# Reading a minibinder's interface with a DUF2173 family protein

The target is a DUF2173 family protein from Pseudomonadota.

Target sequence: MHIIKQLMAIPGVVAAGEYAYRGDRFSYQGALTDEFARMASILCRANTLSVNMQSEIFDSFAENCGCRPVQGWIVRGAEITVCVVGNYFAFIENRHDLLNDVMTIMRAKIGDIEDDLLVNLYARIGGDAREALY

Starting binder sequence: MKEVALSVLNQKAKRLGVKPDDEVVLLILPIDKDGRAIALKYTKKASETEAVEKEYDLDKLGGNAYDKAMYNN

Here is the predicted structure of the unmutated complex.
């Protein structure tokens, strides 16, 4: 079963989708308009880059310089939580154990995550994402 | 850098339906299977705004690990 369909089968998942690492394609299922889904895909992609940069700065104080690309992020709001792992996103209601179930599914399928997703998001003048994170 | 990070997260969270006056918790997940996380917290009141840097081992927290990480400082 495709991960988006698997996520949408869980009660409380409002929407789930994916975006291309180049930012030129996205797809989704759930209670979003096409316009909002486009904005959400752009924002999730941009936030993944931002979170990776912030994580590297925070890691500058750790003994283990684990300046590795970030697998994903979660933002909890009052009514809705946004979960991103790799190039997949999910909007879910704030329900007991729902977040854990969703993240378990998303992380279990991401073992084959394309390493170049983060590399392309960090592709800037001067190097690949691993060097940018260090 | 923490202040810049919180401002950017607040703007993006607002576009995703999270309001500025909400308690916002960001959980950053490393790439490997260790499940380590850093939690950042944002609140409406500037005097109460705090970036909490806690490292969590999500694989060892048990059945509600993500809820524990998101709601514990």
């Amino acid at each position: 079963m495709h991960i988006i369909k698997q996520l949408m089968a869980i009660p409380g998942v409002v929407a789930a989708g994916e975006y291309a690492y180049r930012g030129d394609r996205f797809s989704y299922q759930g209670a979003l308009t096409d316009e909002f889904a486009r904005m959400a895909s752009i924002l999730c992609r941009a936030n993944t880059l931002s979170v990776n940069m912030q994580s590297e700065i925070f890691d500058s104080f750790a003994e283990n310089c684990g300046c590795r690309p970030v697998q994903g992020w979660i933002v909890r709001g009052a009514e809705i939580t946004v979960c991103v792992v790799g190039n997949y996103f999910a909007f879910i209601e704030n329900r007991h154990d729902l977040l854990n179930d969703v993240m378990t599914i998303m992380r279990a399928k991401i073992g084959d995550i394309e390493d170049d997703l983060l590399v392309n998001l960090y592709a800037r003048i001067g190097g690949d994402a691993r060097e940018a994170l260090y | 850098m923490k202040e810049v990070a919180l401002s950017v997260l607040n703007q993006k969270a607002k576009r995703l339906g999270v309001k500025p006056d909400d308690e916002v918790v960001l959980l950053i997940l490393p790439i490997d299977k260790d499940g380590r996380a850093i939690a950042l917290k944002y609140t409406k009141k500037a005097s109460e705004t705090e970036a909490v840097e806690k490292e969590y081992d999500l694989d060892k927290l048990g059945g509600n690990a993500y809820d524990k990480a998101m709601y514990n400082n």

Every structure and every effect on binding described here is a computed prediction, not a measurement.

## Trial 1: L27R

The binder's Leu27, in its first strand, shares a backbone hydrogen bond with the target's Ile74 and rests against that residue. Can arginine take its place?

The variant ranks worse, and the starting design remains the current lead. No reliable complex emerges, so there are no new contacts to read. A plausible reason is the cost of putting a charge against hydrophobic Ile74, just where the two backbones pair.

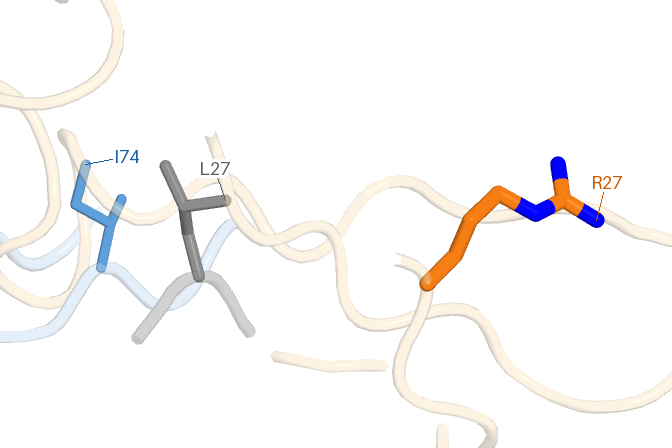
L27R beside the target's Ile74, with the variant laid onto the earlier pose; in the close-ups, the old side chain is gray, the new one orange and target residues blue. Throughout, dashed lines are the polar contacts of just the one model drawn; some don't hold up in repeat predictions, and the text doesn't count them.

## Trial 2: V8I

Val8, in the binder's first helix, only grazes the target's Ser50. What does one more carbon do here?

Predicted binding is stronger, and V8I joins the current lead. Ile8 lies against the target's Asn47, while the binder's Lys12 gains contact with the target's Val75, and its Asp67 with the target's Asp97. The longer side chain probably spans a gap that valine leaves open.

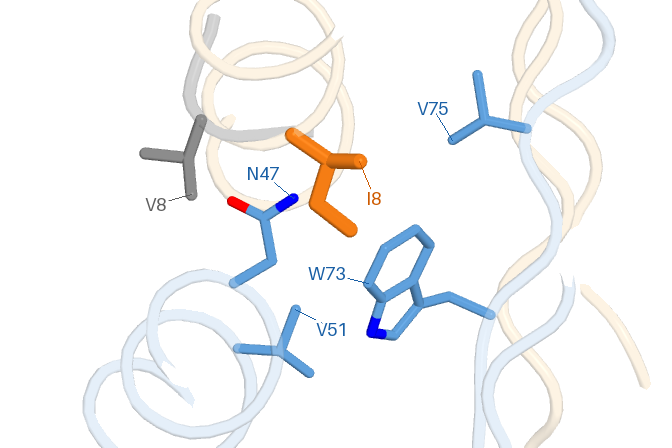
V8I with the target's Asn47, Val51, Trp73 and Val75, the old binder laid onto the new pose.

## Trial 3: K12M

One turn along the helix, the binder's Lys12 leans on the target's Val75. How does methionine compare?

It ranks far better and is carried forward. Met12 touches both Val75 and Val82 of the target, and among other additions the binder's Leu16 meets the target's Ile80. Methionine offers much of lysine's reach without its charge, which likely suits these nonpolar strand residues.

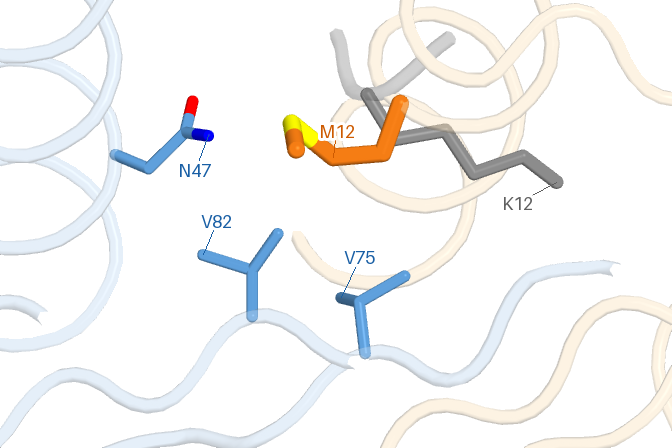
K12M with the target's Asn47, Val75 and Val82.

## Trial 4: P30V

Pro30, in the binder's first strand, hardly reaches the target's Val70. What happens when it becomes valine?

Predicted affinity is much higher, making this variant the current lead. Val30 now sits against Val70. Farther away, hydrogen bonds to the target's Asn100 rearrange, with the backbone of the binder's Ala65 gaining one, and the Leu16 contact with Ile80 is lost. Valine favors an extended strand, whereas proline restricts the backbone and lacks an amide hydrogen, so both geometry and packing may contribute.

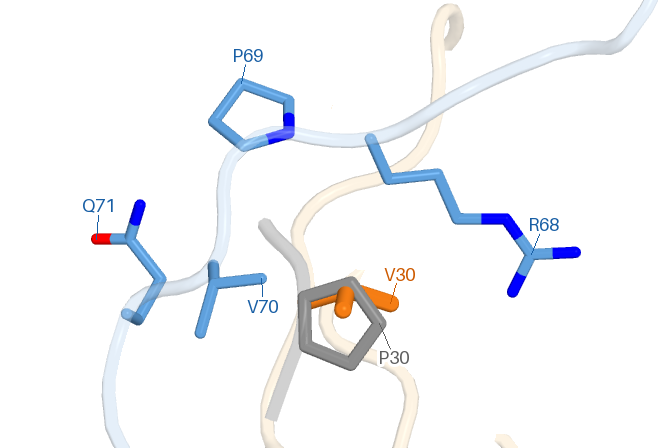
P30V with the target's Arg68, Pro69, Val70 and Gln71.

## Trial 5: Y66Q

In the binder's second helix, Tyr66 touches the target's Leu99, Asn100 and Met103, and hydrogen-bonds to Arg107 and, through its backbone, to Asn100. How does glutamine fare in its place?

The ranking is about the same, so Tyr66 stays. Gln66 gives up Leu99 but keeps the other contacts and adds a hydrogen bond to Asn100, while the binder's Asp67 picks up Leu99. The aromatic ring seems dispensable when its partners are met in other ways.

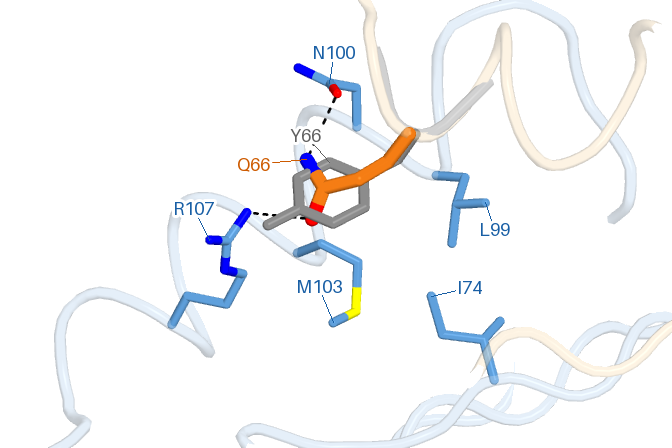
Y66Q with the target's Ile74, Leu99, Asn100, Met103 and Arg107.

## Trial 6: M70I

The binder's Met70 lies against the target's Ile74, Arg76 and Leu99, with a hydrogen bond from its backbone to Arg76. What does the shorter, branched isoleucine change?

Predicted binding is essentially unchanged, and the current lead keeps methionine. Ile70 loses Ile74 but retains the rest, suggesting that reaching Ile74 from this position matters little.

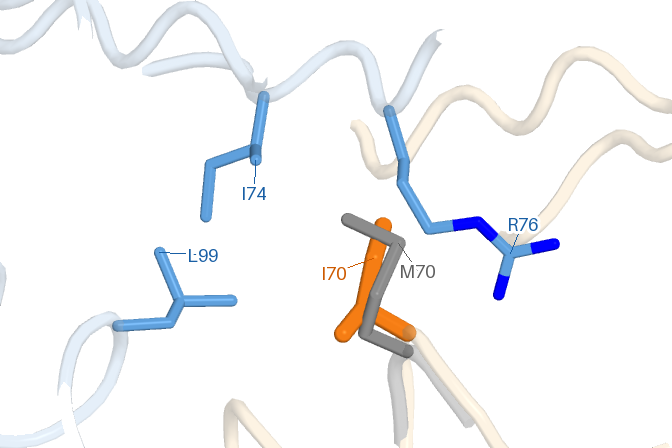
M70I with the target's Ile74, Arg76 and Leu99.

## Trial 7: I8N

The binder's Ile8 rests on a polar target residue, Asn47. What if it becomes an asparagine too?

The mutation is predicted to destabilize the complex greatly, and Ile8 stays. Asn8 keeps the contact and even hydrogen-bonds to Asn47, but the binder's Gln11 loses its own bond to that residue, and two contacts with the target's Asp97 disappear. The new bond may merely replace an old one, while leaving a polar group near the target's hydrophobic Val51, Trp73 and Val75.

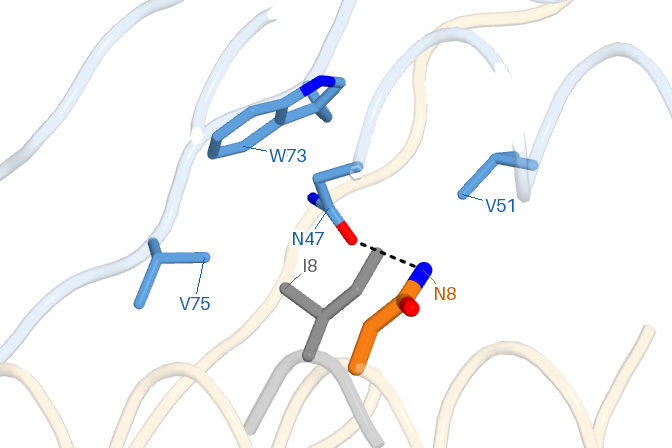
I8N with the target's Asn47, Val51, Trp73 and Val75.

## Trial 8: A65G

Ala65, in the binder's second helix, hydrogen-bonds through its backbone to the target's Asn100. Does removing its methyl group matter?

The variant ranks about level with the current lead, which keeps alanine. Gly65 loses the bond and only brushes Asn100. That bond may count for little because the binder's Tyr66 and Asp67 also engage Asn100.

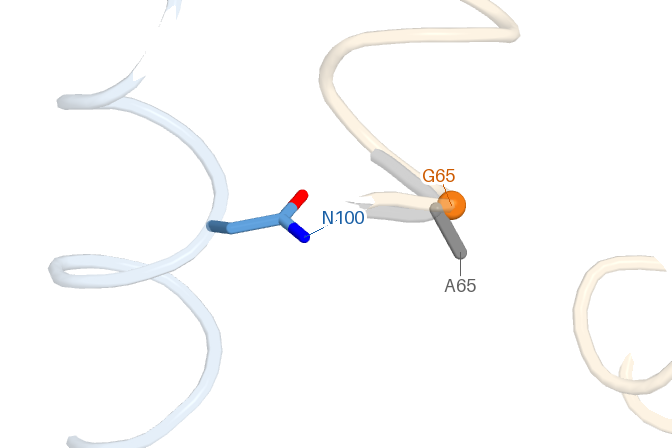
A65G with the target's Asn100.

## Trial 9: L26I

From the first strand, the binder's Leu26 touches the target's Trp73 and Val75. What follows from moving its branch point closer to the backbone?

Predicted affinity hardly moves, and Leu26 is retained. Ile26 keeps Val75 but loses Trp73, which the binder's Ile8 now contacts. The nonpolar side chains here seem able to share the job of covering that surface.

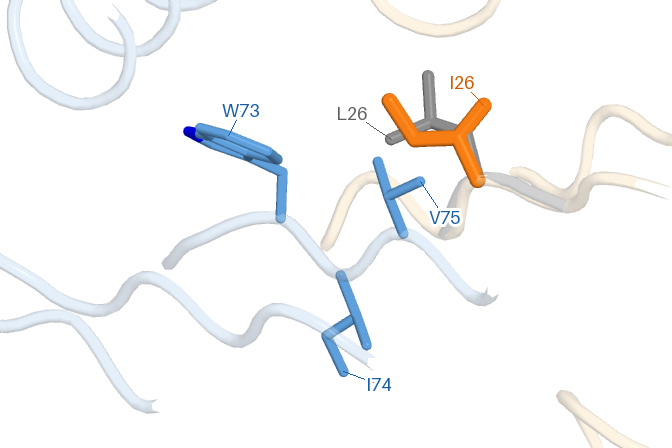
L26I with the target's Trp73, Ile74 and Val75.

## Trial 10: L27M

The binder's Leu27 still pairs its backbone with the target's Ile74 and packs against it. How does methionine do here?

It ranks about the same and is not adopted. Met27 preserves both interactions. Taken with the arginine trial, this suggests that the position needs nonpolar character more than one exact shape.

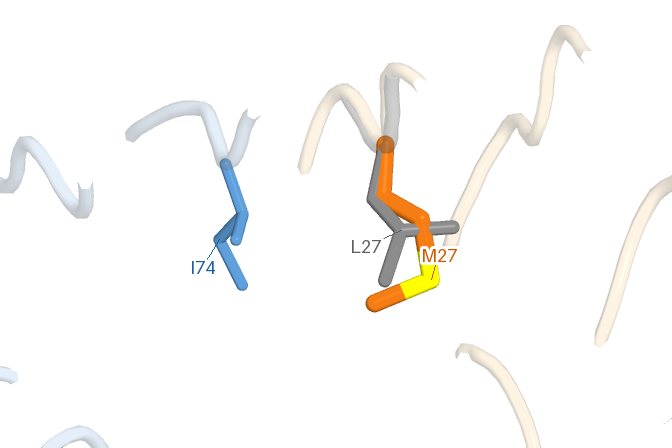
L27M with the target's Ile74.

## Trial 11: V4L

Early in the first helix, the binder's Val4 meets Ser50, Val51 and Gln54 on a target helix. What does an extra carbon bring this time?

There is no appreciable change in predicted binding, so valine remains. Leu4 touches the same three residues, and its added bulk apparently finds nothing new to cover.

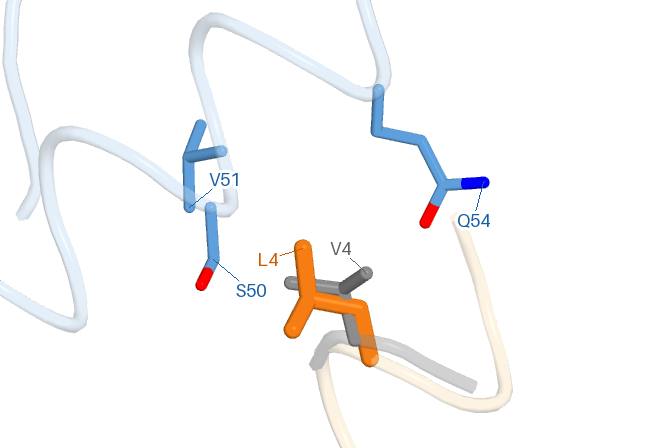
V4L with the target's Ser50, Val51 and Gln54.

## Trial 12: Q11T

The binder's Gln11 touches the target's Leu43 and hydrogen-bonds to its Asn47. Can the shorter threonine stand in?

The two rank about equally, and the current lead keeps glutamine. Thr11 holds on to Leu43 without the hydrogen bond. Losing that bond is therefore unlikely, by itself, to explain the large drop with I8N.

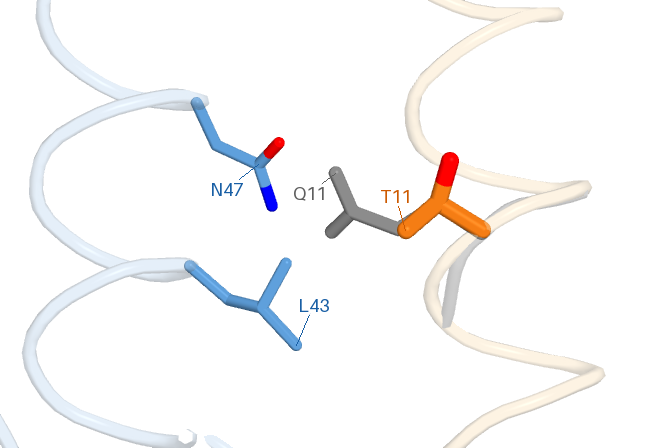
Q11T with the target's Leu43 and Asn47.

## Trial 13: L26E

The binder's Leu26 lies on the target's Trp73 and Val75, with the target's Arg76 nearby. What would glutamate do here?

It is predicted to bind far more weakly, and leucine stays. No dependable pose is found, so its contacts are unknown. Since isoleucine is tolerated, the likely problem is burying a carboxylate against a hydrophobic surface, a cost that the nearby arginine does not appear to offset.

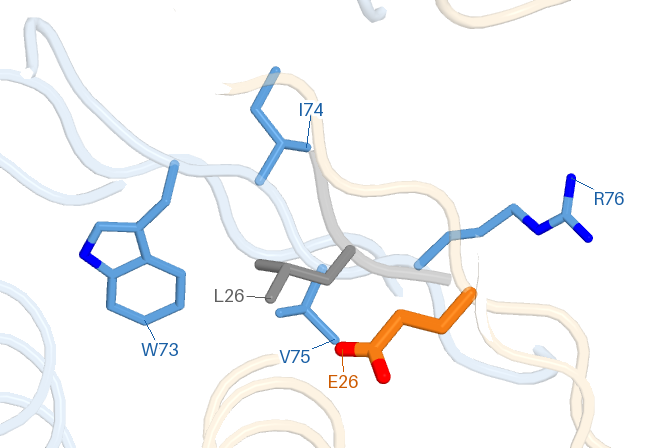
L26E with the target's Trp73, Ile74, Val75 and Arg76, the variant laid onto the earlier pose.

## Trial 14: V24W

Val24, in the binder's first strand, makes only glancing contact with the target's Val75 and Arg76. What comes of placing a large aromatic ring there?

The variant ranks far worse, leaving Val24 in place. Trp24 does contact the target's Val75, Arg76 and Gly77, but the binder's Val18 loses its hold on Gly77. The ring may crowd out the Val18 loop, though the contacts alone do not explain so large a drop.

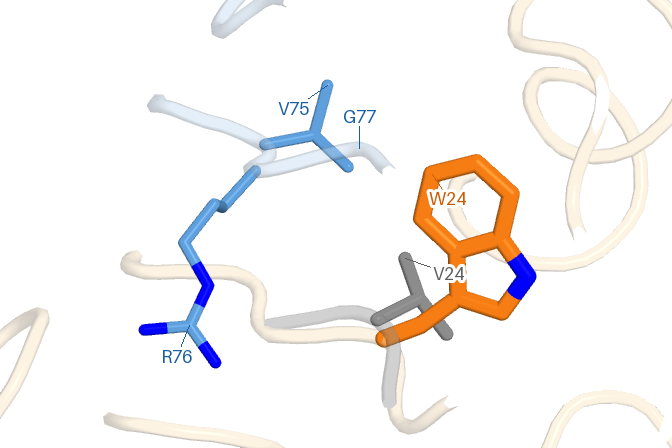
V24W with the target's Val75, Arg76 and Gly77.

## Trial 15: R15L

Arg15, in the binder's first helix, lies against the target's Met39 and Leu43. How does leucine fare on this surface?

The mutation is predicted to stabilize the complex and enters the current lead. Leu15 keeps Leu43 and trades Met39 for the target's Phe36 and Ala40. The binder's Ile8 and Met12 gain the target's Trp73, and its Leu16 regains Ile80, while its Gln11 and Leu29 each lose a contact. As at position 12, an uncharged side chain probably suits the nonpolar patch and may let the helix settle better.

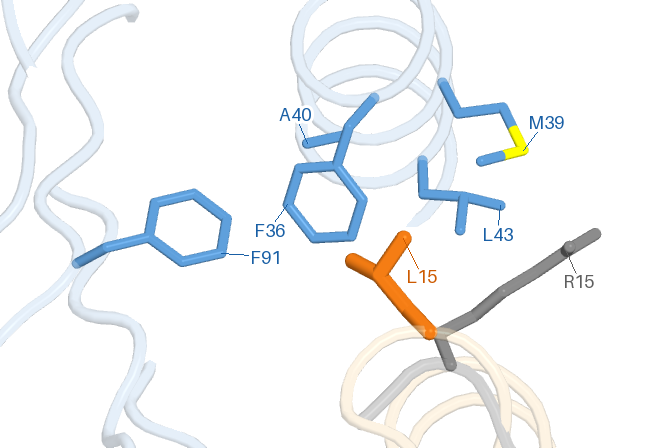
R15L with the target's Phe36, Met39, Ala40, Leu43 and Phe91.

## Trial 16: D32N

The binder's Asp32, late in the first strand, skims the target's Cys65, Gly66 and Arg68. Does neutralizing its charge make a difference?

Predicted affinity stays about where it is, and aspartate is kept. Asn32 only brushes Gly66, so the position is probably too peripheral for this change to matter.

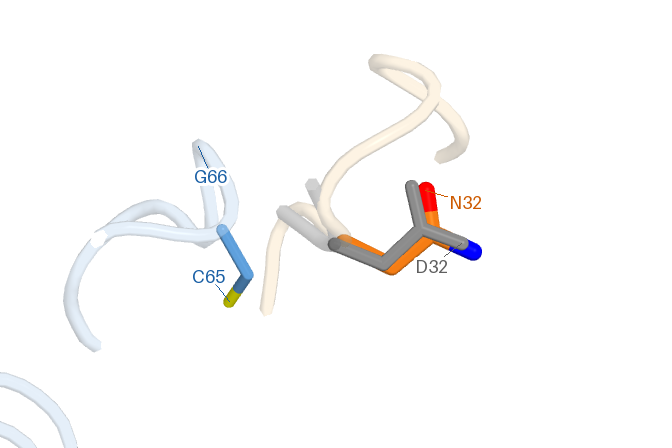
D32N with the target's Cys65 and Gly66.

## The design with V8I, K12M, R15L and P30V

The best design overall comes from trial 15. It carries these four mutations and is predicted to bind far more tightly than the start.

Final binder sequence: MKEVALSILNQMAKLLGVKPDDEVVLLILVIDKDGRAIALKYTKKASETEAVEKEYDLDKLGGNAYDKAMYNN

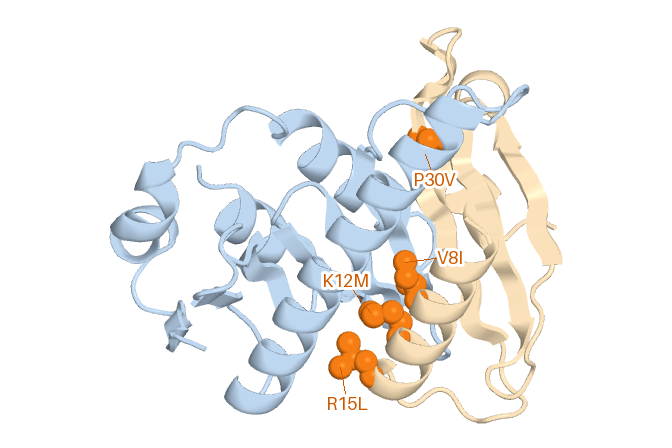
The whole final complex, with the target pale blue, the binder pale orange and the side chains changed by V8I, K12M, R15L and P30V as orange spheres.

## What does this target want from a binder?

The predictions favor a hydrophobic face on the binder's first helix. Ile8 meets the target's Asn47 and Trp73, Met12 covers its Trp73, Val75 and Val82, and Leu15 lies on its Phe36, Ala40 and Leu43.

They also favor a binder strand whose backbone pairs with the target between Arg68 and Arg76, through binder positions 25, 27, 29 and 31. Medium-sized nonpolar side chains suit this strand: leucine or isoleucine at 26, leucine or methionine at 27, and valine over proline at 30.

The binder's second helix, facing the target's Arg76, Leu99 and Asn100, tolerates the mutations tried at 65, 66 and 70 without gaining from them. The same holds for binder positions 4, 11 and 32.

The predictions argue against charge at binder positions 12, 15, 26 and 27, a polar amide at 8, and tryptophan's bulk at 24. An added hydrogen bond or contact does not guarantee a better ranking; the favored side chains match their surroundings in both size and polarity.